Nanobody variants against PTS lactose/cellobiose transporter subunit IIA

Target, from Bacillota: MNIHENAFSIILHSGNARSKTMQALQSAREQQFSEADNLLEEAEKEINVAHKVQTEMIQSNARGEEINLSILLIHAQDHLMTAMLAIDLAKEILLLHKDKVQK

Starting nanobody, numbered sequentially: QVQLVESGGGSVQAGGSLRLSCAASGVTNGIGAMGWFRQAPGKQREFVAAIIENEREIYYADSVKGRFTITRDNAKNTMYLQMDSLKPEDTAVYYCNAYVRDSEDKLTKYWGQGTQVTVSS

In silico complex, binder last:
Amino acid sequence: MNIHENAFSIILHSGNARSKTMQALQSAREQQFSEADNLLEEAEKEINVAHKVQTEMIQSNARGEEINLSILLIHAQDHLMTAMLAIDLAKEILLLHKDKVQK
Amino acid sequence: QVQLVESGGGSVQAGGSLRLSCAASGVTNGIGAMGWFRQAPGKQREFVAAIIENEREIYYADSVKGRFTITRDNAKNTMYLQMDSLKPEDTAVYYCNAYVRDSEDKLTKYWGQGTQVTVSS
């Protein structure tokens, strides 16, 4: 797969994850916690797809296949890492919303 | 079925302009990204430009920055590539590429059949 195609896949799936994470937070504000949980699960699935692409590239390099780094690929890593962090923070925020209703 | 159709290719003199279009049909749940790749004779296919809809991110290859502009009409599921200040090294077959979301949110990659751009000196 072309290096730019790999970068696009990582960016796109990371973007989907971020979008679903923001929708989950909106659902949590509206006290729709089952929907918020489902959206976070979907966000995690998108992150897993992006992470698989990254893992396959790392394994290709370990087998001696050349990987030409590009600014676009490095930028794709930023999208993946920030999307992973957003999910982790959104889980904590969701818990805060659930705690407020139970009090 | 999803289909991508390129148009707008042709022959121009160096310094001239062309505008490429890529129309997507059969889209049921939206397009995550659209982009252009090109392939000159005897060369590998190379990235030209892309637009990621959900993030509103636009990327260009270094060789085309400042000369090419990618845009998208979301209502028409159509992407455009305005190519200004064309050079003979821009001669290639230009391919539209899109990542399209199906009804289950699965992203699938599609390619168009390509449109020829020829820039003569």

All structures and binding changes here are computed predictions, not measurements.

1. Problem: Is A33E/E55L, in the nanobody's CDR1 and CDR2, predicted to strengthen its hold on the target? Solution: No, predicted binding weakens. Neither design docks reliably, so contacts cannot explain why. The starting sequence remains the template, the best design so far.

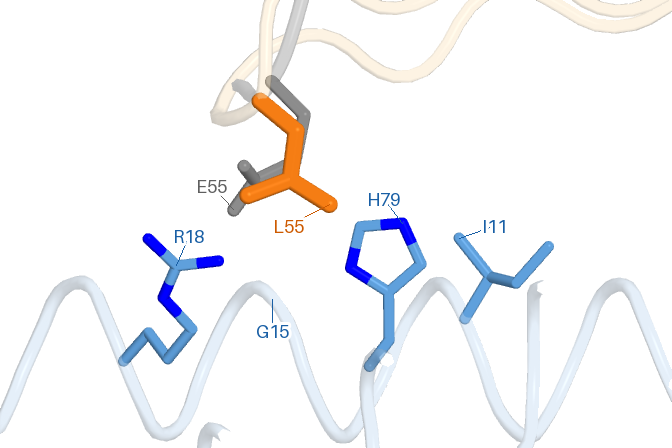
E55L near target Ile11, Gly15, Arg18 and His79, with the old side chain gray, the new one orange and target residues blue. Each close-up shows one of several predicted models, with close polar atoms joined by dashes; the text follows the consensus of the predictions, so the two can differ.

2. Problem: What is the expected effect of Y59W in CDR2? Solution: It is expected to enhance binding and joins the template. A credible pose emerges, with the tryptophan against target Ile71, Leu72 and His75. Its broader ring probably covers this largely nonpolar patch better.

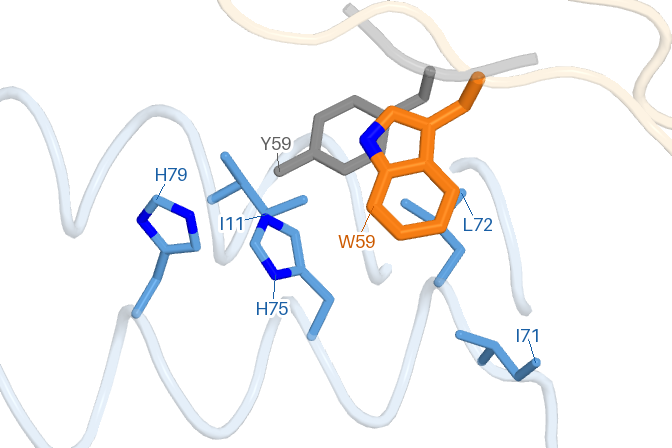
Y59W with target Ile11, Ile71, Leu72, His75 and His79.

3. Problem: Comment on whether Y99I/K109T in CDR3 favours predicted binding. Solution: It disfavours it and is dropped. Isoleucine keeps the tyrosine's contacts with target Phe8 and Leu12, but not its hydrogen bond to the Glu5 backbone. Threonine forfeits the lysine's salt bridge to target Glu5. Either loss could matter.

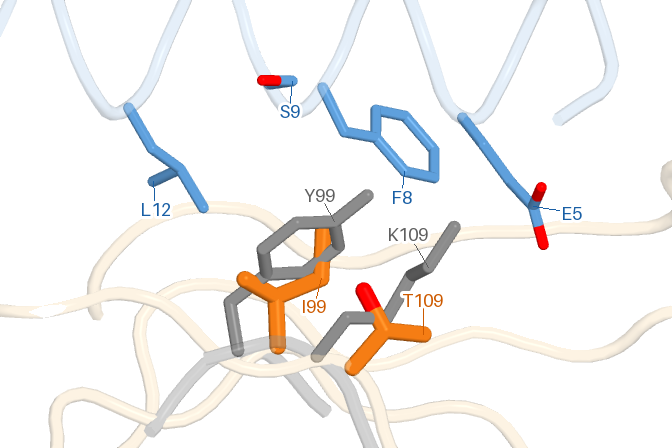
Y99I/K109T with target Glu5, Phe8, Ser9 and Leu12.

4. Problem: Does D105Q in CDR3 strengthen modelled binding? Solution: No, it stays roughly level, and the template stands. The backbone hydrogen bond to target Asn16 survives, while the salt bridge to target Lys20 disappears, suggesting that this charge pair contributes little.

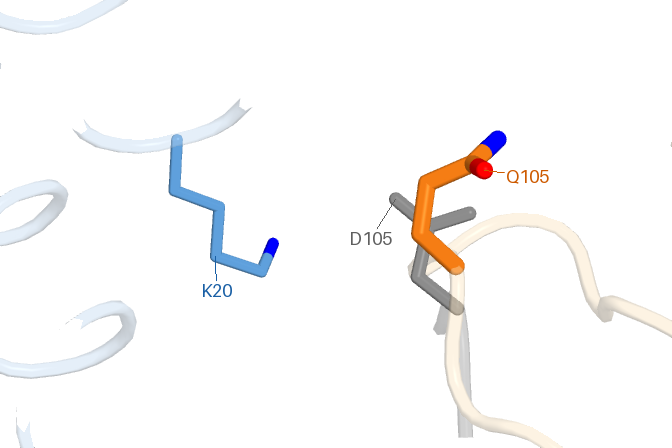
D105Q with target Lys20.

5. Problem: What effect is expected from G32F/R101N, in CDR1 and CDR3? Solution: It is expected to diminish binding greatly and is dropped. Previously, the glycine grazed target Leu12 and the arginine hydrogen-bonded to target Asn16; now no reliable pose forms. Crowding by phenylalanine is plausible but unproven.

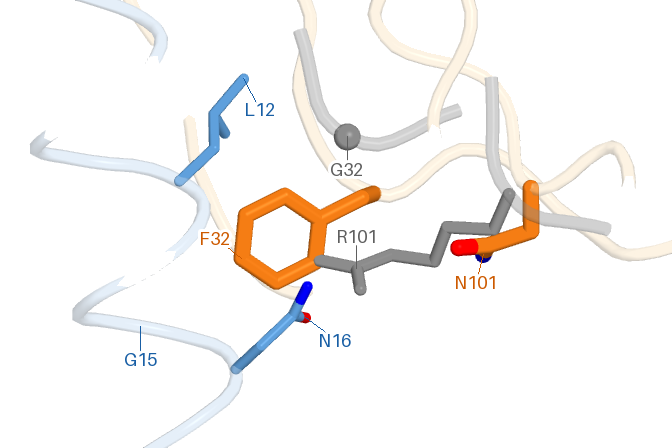
G32F/R101N with target Leu12, Gly15 and Asn16.

6. Problem: Does A50Y in CDR2 favour or disfavour predicted binding? Solution: It strongly favours it and is kept. Both residues touch target Phe8, but an aromatic ring probably fills the space better than a methyl group. Nanobody Trp59 now reaches Phe8 too, and framework Arg45 gains a backbone hydrogen bond to target Asn2 and a salt bridge to target Glu5.

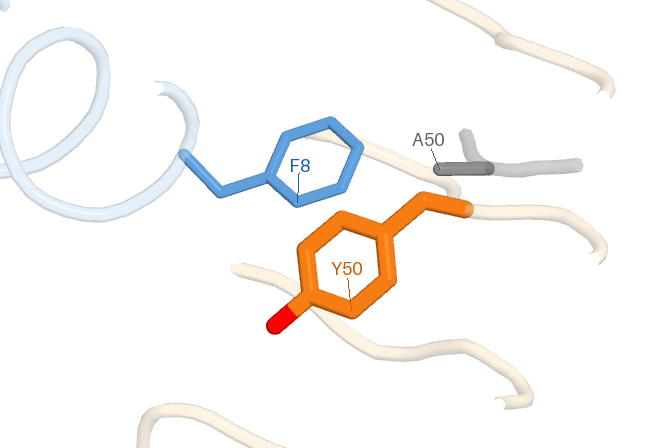
A50Y with target Phe8.

7. Problem: Is N54I in CDR2 predicted to tighten the hold? Solution: No, predicted binding hardly moves, so the template stands. Isoleucine rests against target Gly15 and Asn16, which asparagine only brushed, and nanobody Glu57 gains a hydrogen bond to target His79. Added contact need not bring a benefit.

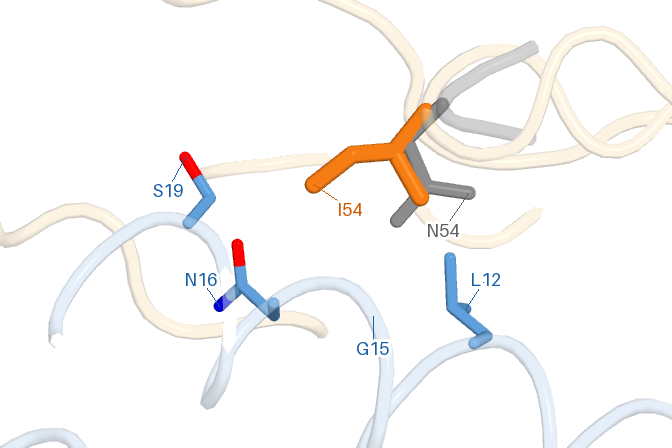
N54I with target Leu12, Gly15, Asn16 and Ser19.

8. Problem: What is the expected effect of L107I in CDR3? Solution: It is expected to diminish binding and is dropped. Isoleucine retains target Leu12 and His13 but loses Asn16. Among other shifts, nanobody Arg45 loses its salt bridge. Branching nearer the backbone may fit this site less well.

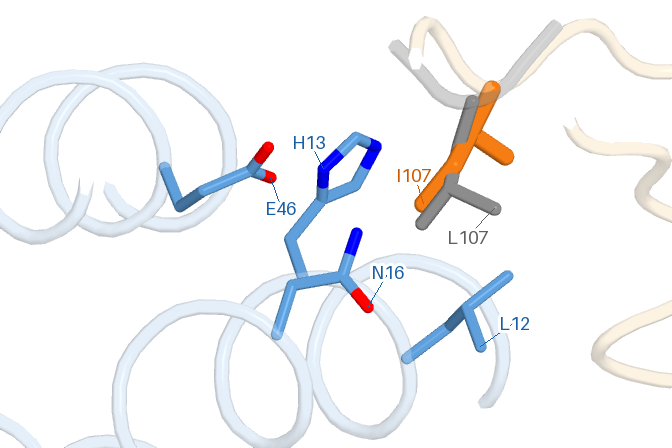
L107I with target Leu12, His13, Asn16 and Glu46.

9. Problem: Comment on how E55D/K106L, in CDR2 and CDR3, bears on predicted binding. Solution: It favours it, and both mutations are kept. The shorter aspartate gives up a salt bridge to target Arg18 and packing against His79. Leucine meets target Lys20 and Glu46, where lysine had no stable partner, and the neighbouring CDR3 backbone gains hydrogen bonds to both. Better seating of this loop may outweigh the losses.

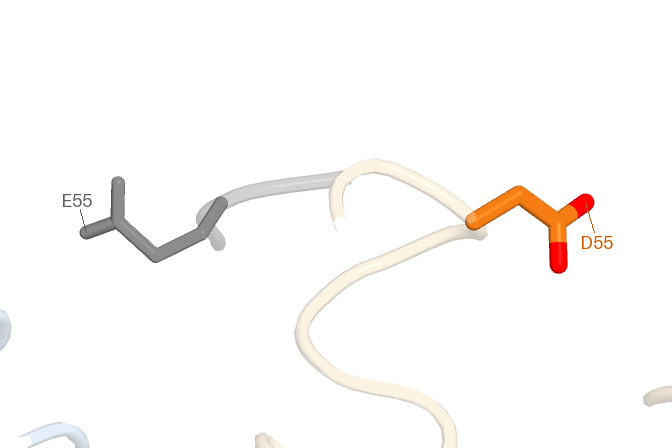
E55D, with the old binder laid onto the new pose and no target residue close enough to draw.

10. Problem: Does A33G/R56G, in CDR1 and CDR2, strengthen modelled binding? Solution: Yes, it does, and both mutations are kept. Position 33 recedes from target Leu12 as nanobody Tyr50 reaches it, so removing the methyl group may make room. Position 56 has no lasting contact either way, and nanobody Lys109 loses its salt bridge in this pose. The credit cannot be divided.

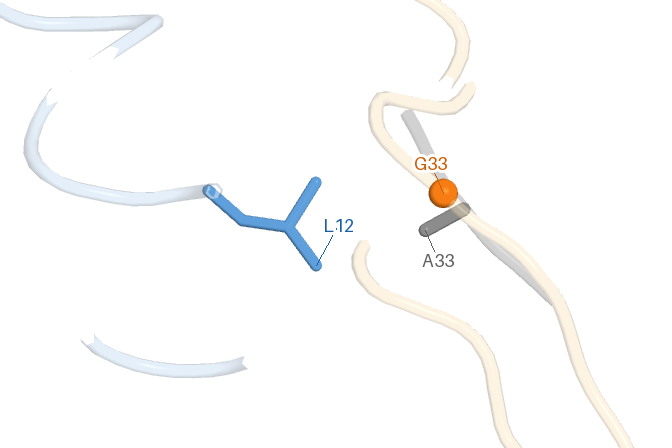
A33G with target Leu12.

11. Problem: What effect is expected from R101Y/D105G in CDR3? Solution: It is expected to enhance binding and becomes the template. Tyrosine lies against target Asn16, replacing arginine's hydrogen bond. Glycine keeps the backbone bond to Asn16 but loses the aspartate's contacts with target Lys20. Ring packing or backbone freedom could explain the gain.

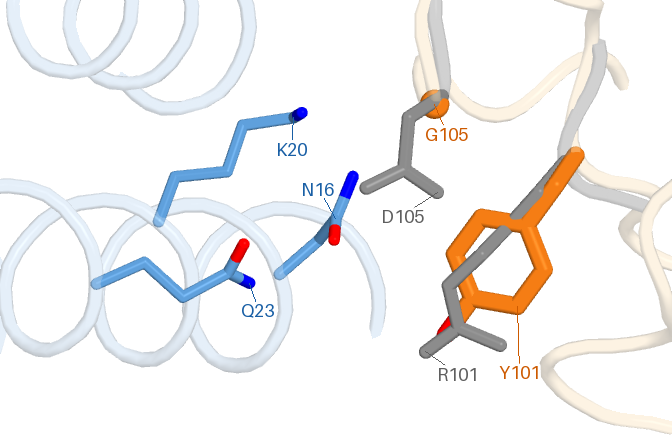
R101Y/D105G with target Asn16, Lys20 and Gln23.

12. Problem: Does Y99D/K109R in CDR3 favour or disfavour predicted binding? Solution: It strongly disfavours it and is dropped. Arginine maintains the salt bridge that lysine again makes with target Glu5. Aspartate loses the tyrosine's contact with target Ser9 and sets a charge beside nonpolar Leu12, making it the likelier cause.

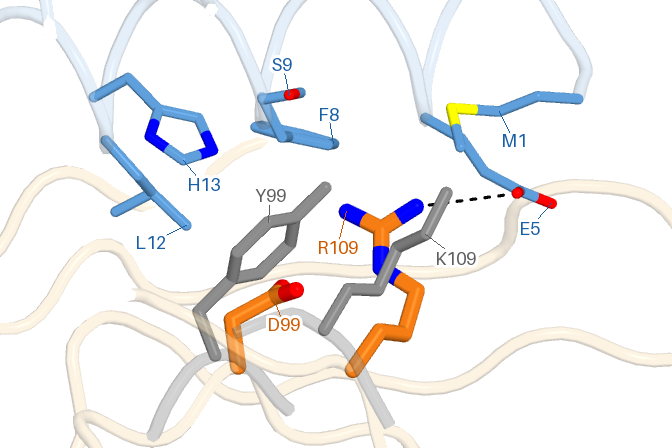
Y99D/K109R with target Met1, Glu5, Phe8, Ser9, Leu12 and His13.

13. Problem: Is G33R/G105S, in CDR1 and CDR3, predicted to strengthen the hold? Solution: No, predicted binding falls sharply, and the template stands. The glycines skimmed target Leu12 and bonded to target Asn16, respectively; the variant has no dependable pose. Since position 105 has accepted larger residues, a bulky, charged arginine near Leu12 is the main suspect.

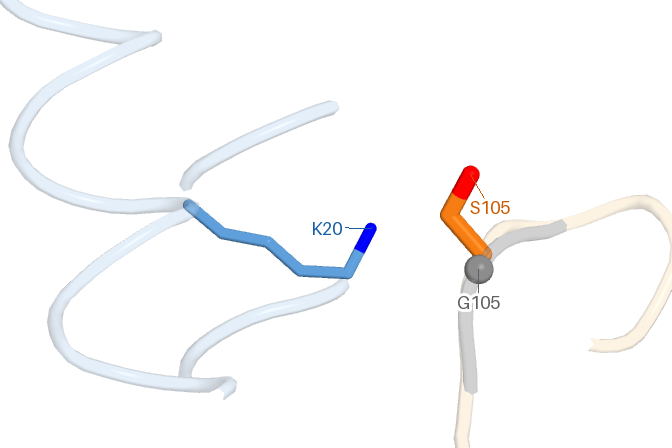
G105S with target Lys20.

14. Problem: What is the expected effect of I52M/L107F, in CDR2 and CDR3? Solution: It is expected to diminish binding greatly and is dropped. Methionine adds target Leu12 to the Phe8 and Ile11 contacts, while phenylalanine trades target His13 for Asn16. Nanobody Tyr101 loses its packing and Glu104 its backbone hydrogen bond, suggesting that extra bulk unsettles CDR3.

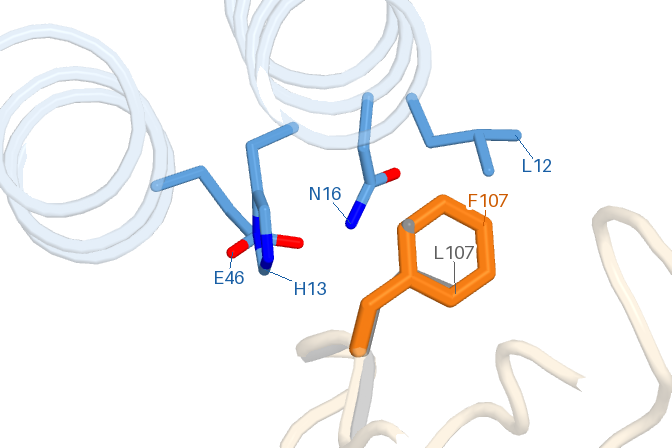
L107F with target Leu12, His13, Asn16 and Glu46.

15. Problem: Comment on how Y50Q/W59Y in CDR2 bears on predicted binding. Solution: It strongly disfavours it and is dropped. Glutamine keeps target Phe8 but loses Leu12. Tyrosine keeps target Leu72 but loses Phe8, Ile71 and His75. Nanobody Ile52 and Glu57 also lose partners, as though the nonpolar core has loosened.

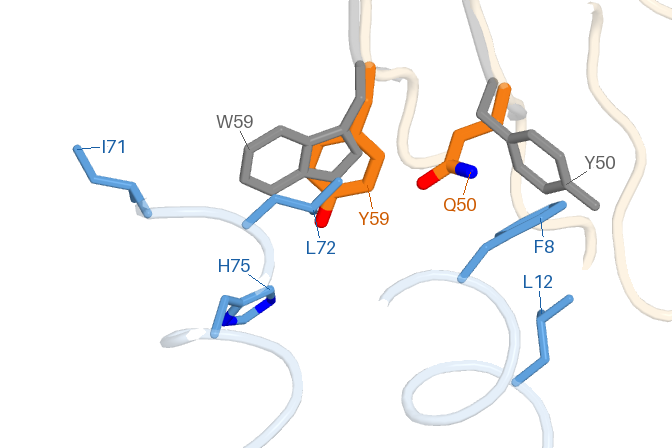
Y50Q/W59Y with target Phe8, Leu12, Ile71, Leu72 and His75.

16. Problem: Does E57L/L107K, in CDR2 and CDR3, strengthen modelled binding? Solution: No, it becomes much weaker, and the template stands. Leucine at 57 exchanges a hydrogen bond to target His75 for contact with Phe8. Lysine at 107 hydrogen-bonds to the target's Leu12 backbone but leaves His13. Nanobody Tyr50 and Trp59 also lose contacts, which the new bonds apparently cannot offset.

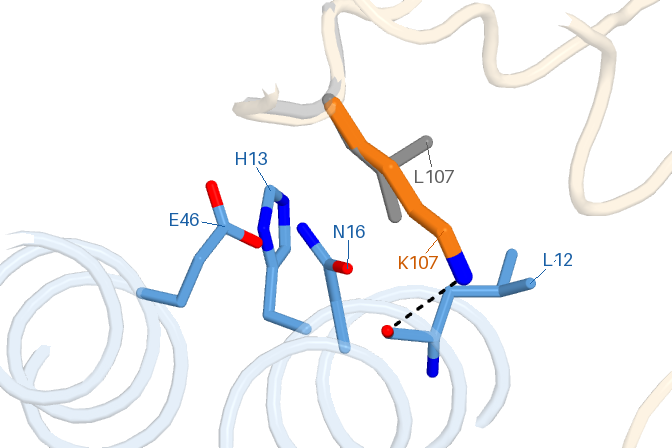
L107K with target Leu12, His13, Asn16 and Glu46.

17. Problem: What effect is expected from I52V/G105T, in CDR2 and CDR3? Solution: Essentially no change in binding is expected, so the template stands. Valine preserves the contacts with target Phe8 and Ile11. Threonine keeps the backbone bond to target Asn16 and adds a hydrogen bond to Lys20. Both mutations appear tolerated.

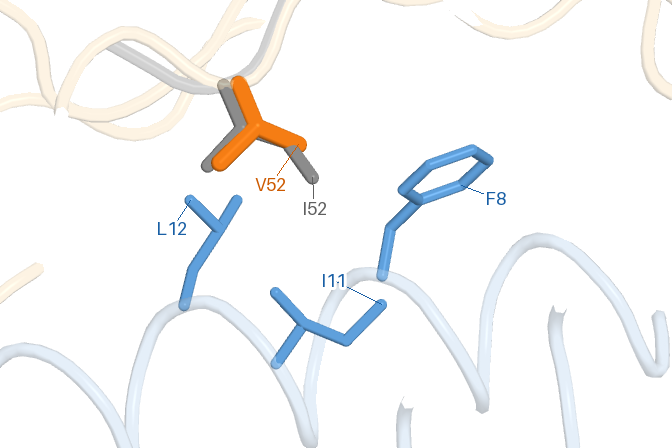
I52V with target Phe8, Ile11 and Leu12.

18. Problem: Does Y50A/W59Y in CDR2 favour or disfavour predicted binding? Solution: It strongly disfavours it and is dropped. Alanine cannot reach target Leu12, and tyrosine loses target Phe8 and Ile71 despite hydrogen-bonding to His75. This reversal agrees with the separate gains in variants 2 and 6.

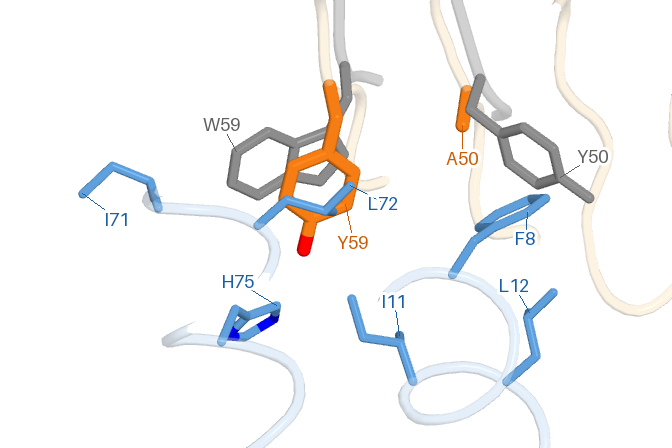
Y50A/W59Y with target Phe8, Ile11, Leu12, Ile71, Leu72 and His75.

19. Problem: Is D55Y/L107H, in CDR2 and CDR3, predicted to tighten the hold? Solution: No, predicted binding weakens, and the template stands. Tyrosine leans on target His79, which aspartate only grazed. Histidine gains hydrogen bonds to target Leu12 and Glu46 but loses His13, and nanobody Tyr50 leaves Leu12. Leucine's shape may matter more than added polar bonds.

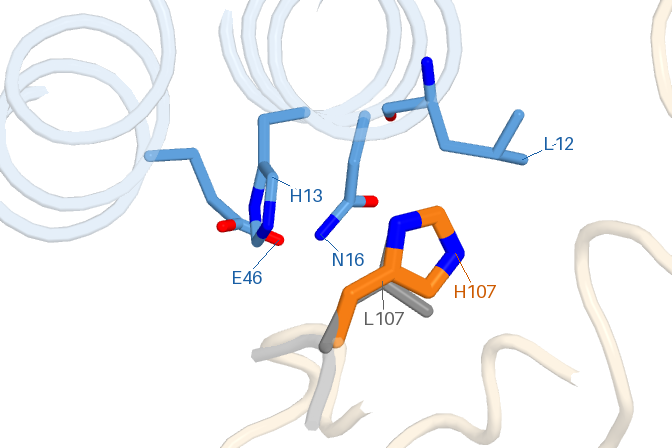
L107H with target Leu12, His13, Asn16 and Glu46.

The best design is variant 11, carrying A33G/A50Y/E55D/R56G/Y59W/R101Y/D105G/K106L. It docks confidently and is predicted to bind far better than the start.

Final nanobody: QVQLVESGGGSVQAGGSLRLSCAASGVTNGIGGMGWFRQAPGKQREFVAYIIENDGEIWYADSVKGRFTITRDNAKNTMYLQMDSLKPEDTAVYYCNAYVYDSEGLLTKYWGQGTQVTVSS

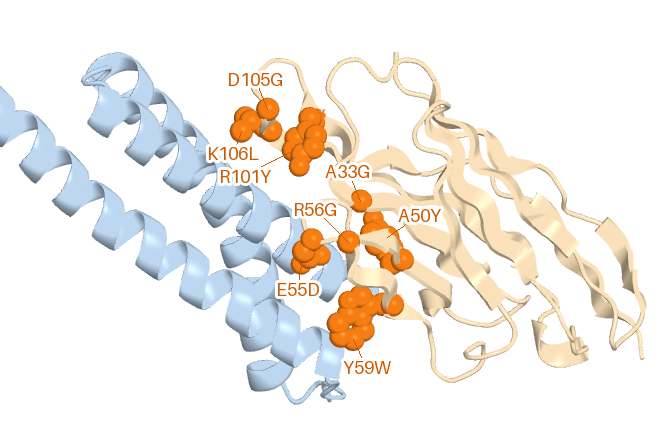
The final complex, with the target pale blue, the nanobody pale orange and side chains that differ from the start as orange spheres.

The predictions favour covering the target's helical patch of Phe8, Ile11, Leu12, Ile71, Leu72 and His75. The clearest preferences are large aromatics in the nanobody, Tyr50 and Trp59, supported by isoleucine or valine at 52 and by framework Phe47. In CDR3, they favour Tyr99 and Leu107 against target Leu12, with Tyr101 and Leu106 nearby, although those last two arrived in paired mutations.

Around this core, the modelled nanobody pairs Arg45 and Lys109 with target Glu5, and Glu57 with target His75. Its backbone at 104 and 105 bonds to target Lys20 and Asn16, and several side chains are tolerated at 105.

The predictions argue against shrinking the aromatics at 50 and 59 or replacing Leu107. More tentatively, they discourage bulk at 32 and 33 and charge at 33 or 99. They favour a well-fitted nonpolar core over extra contacts at its rim.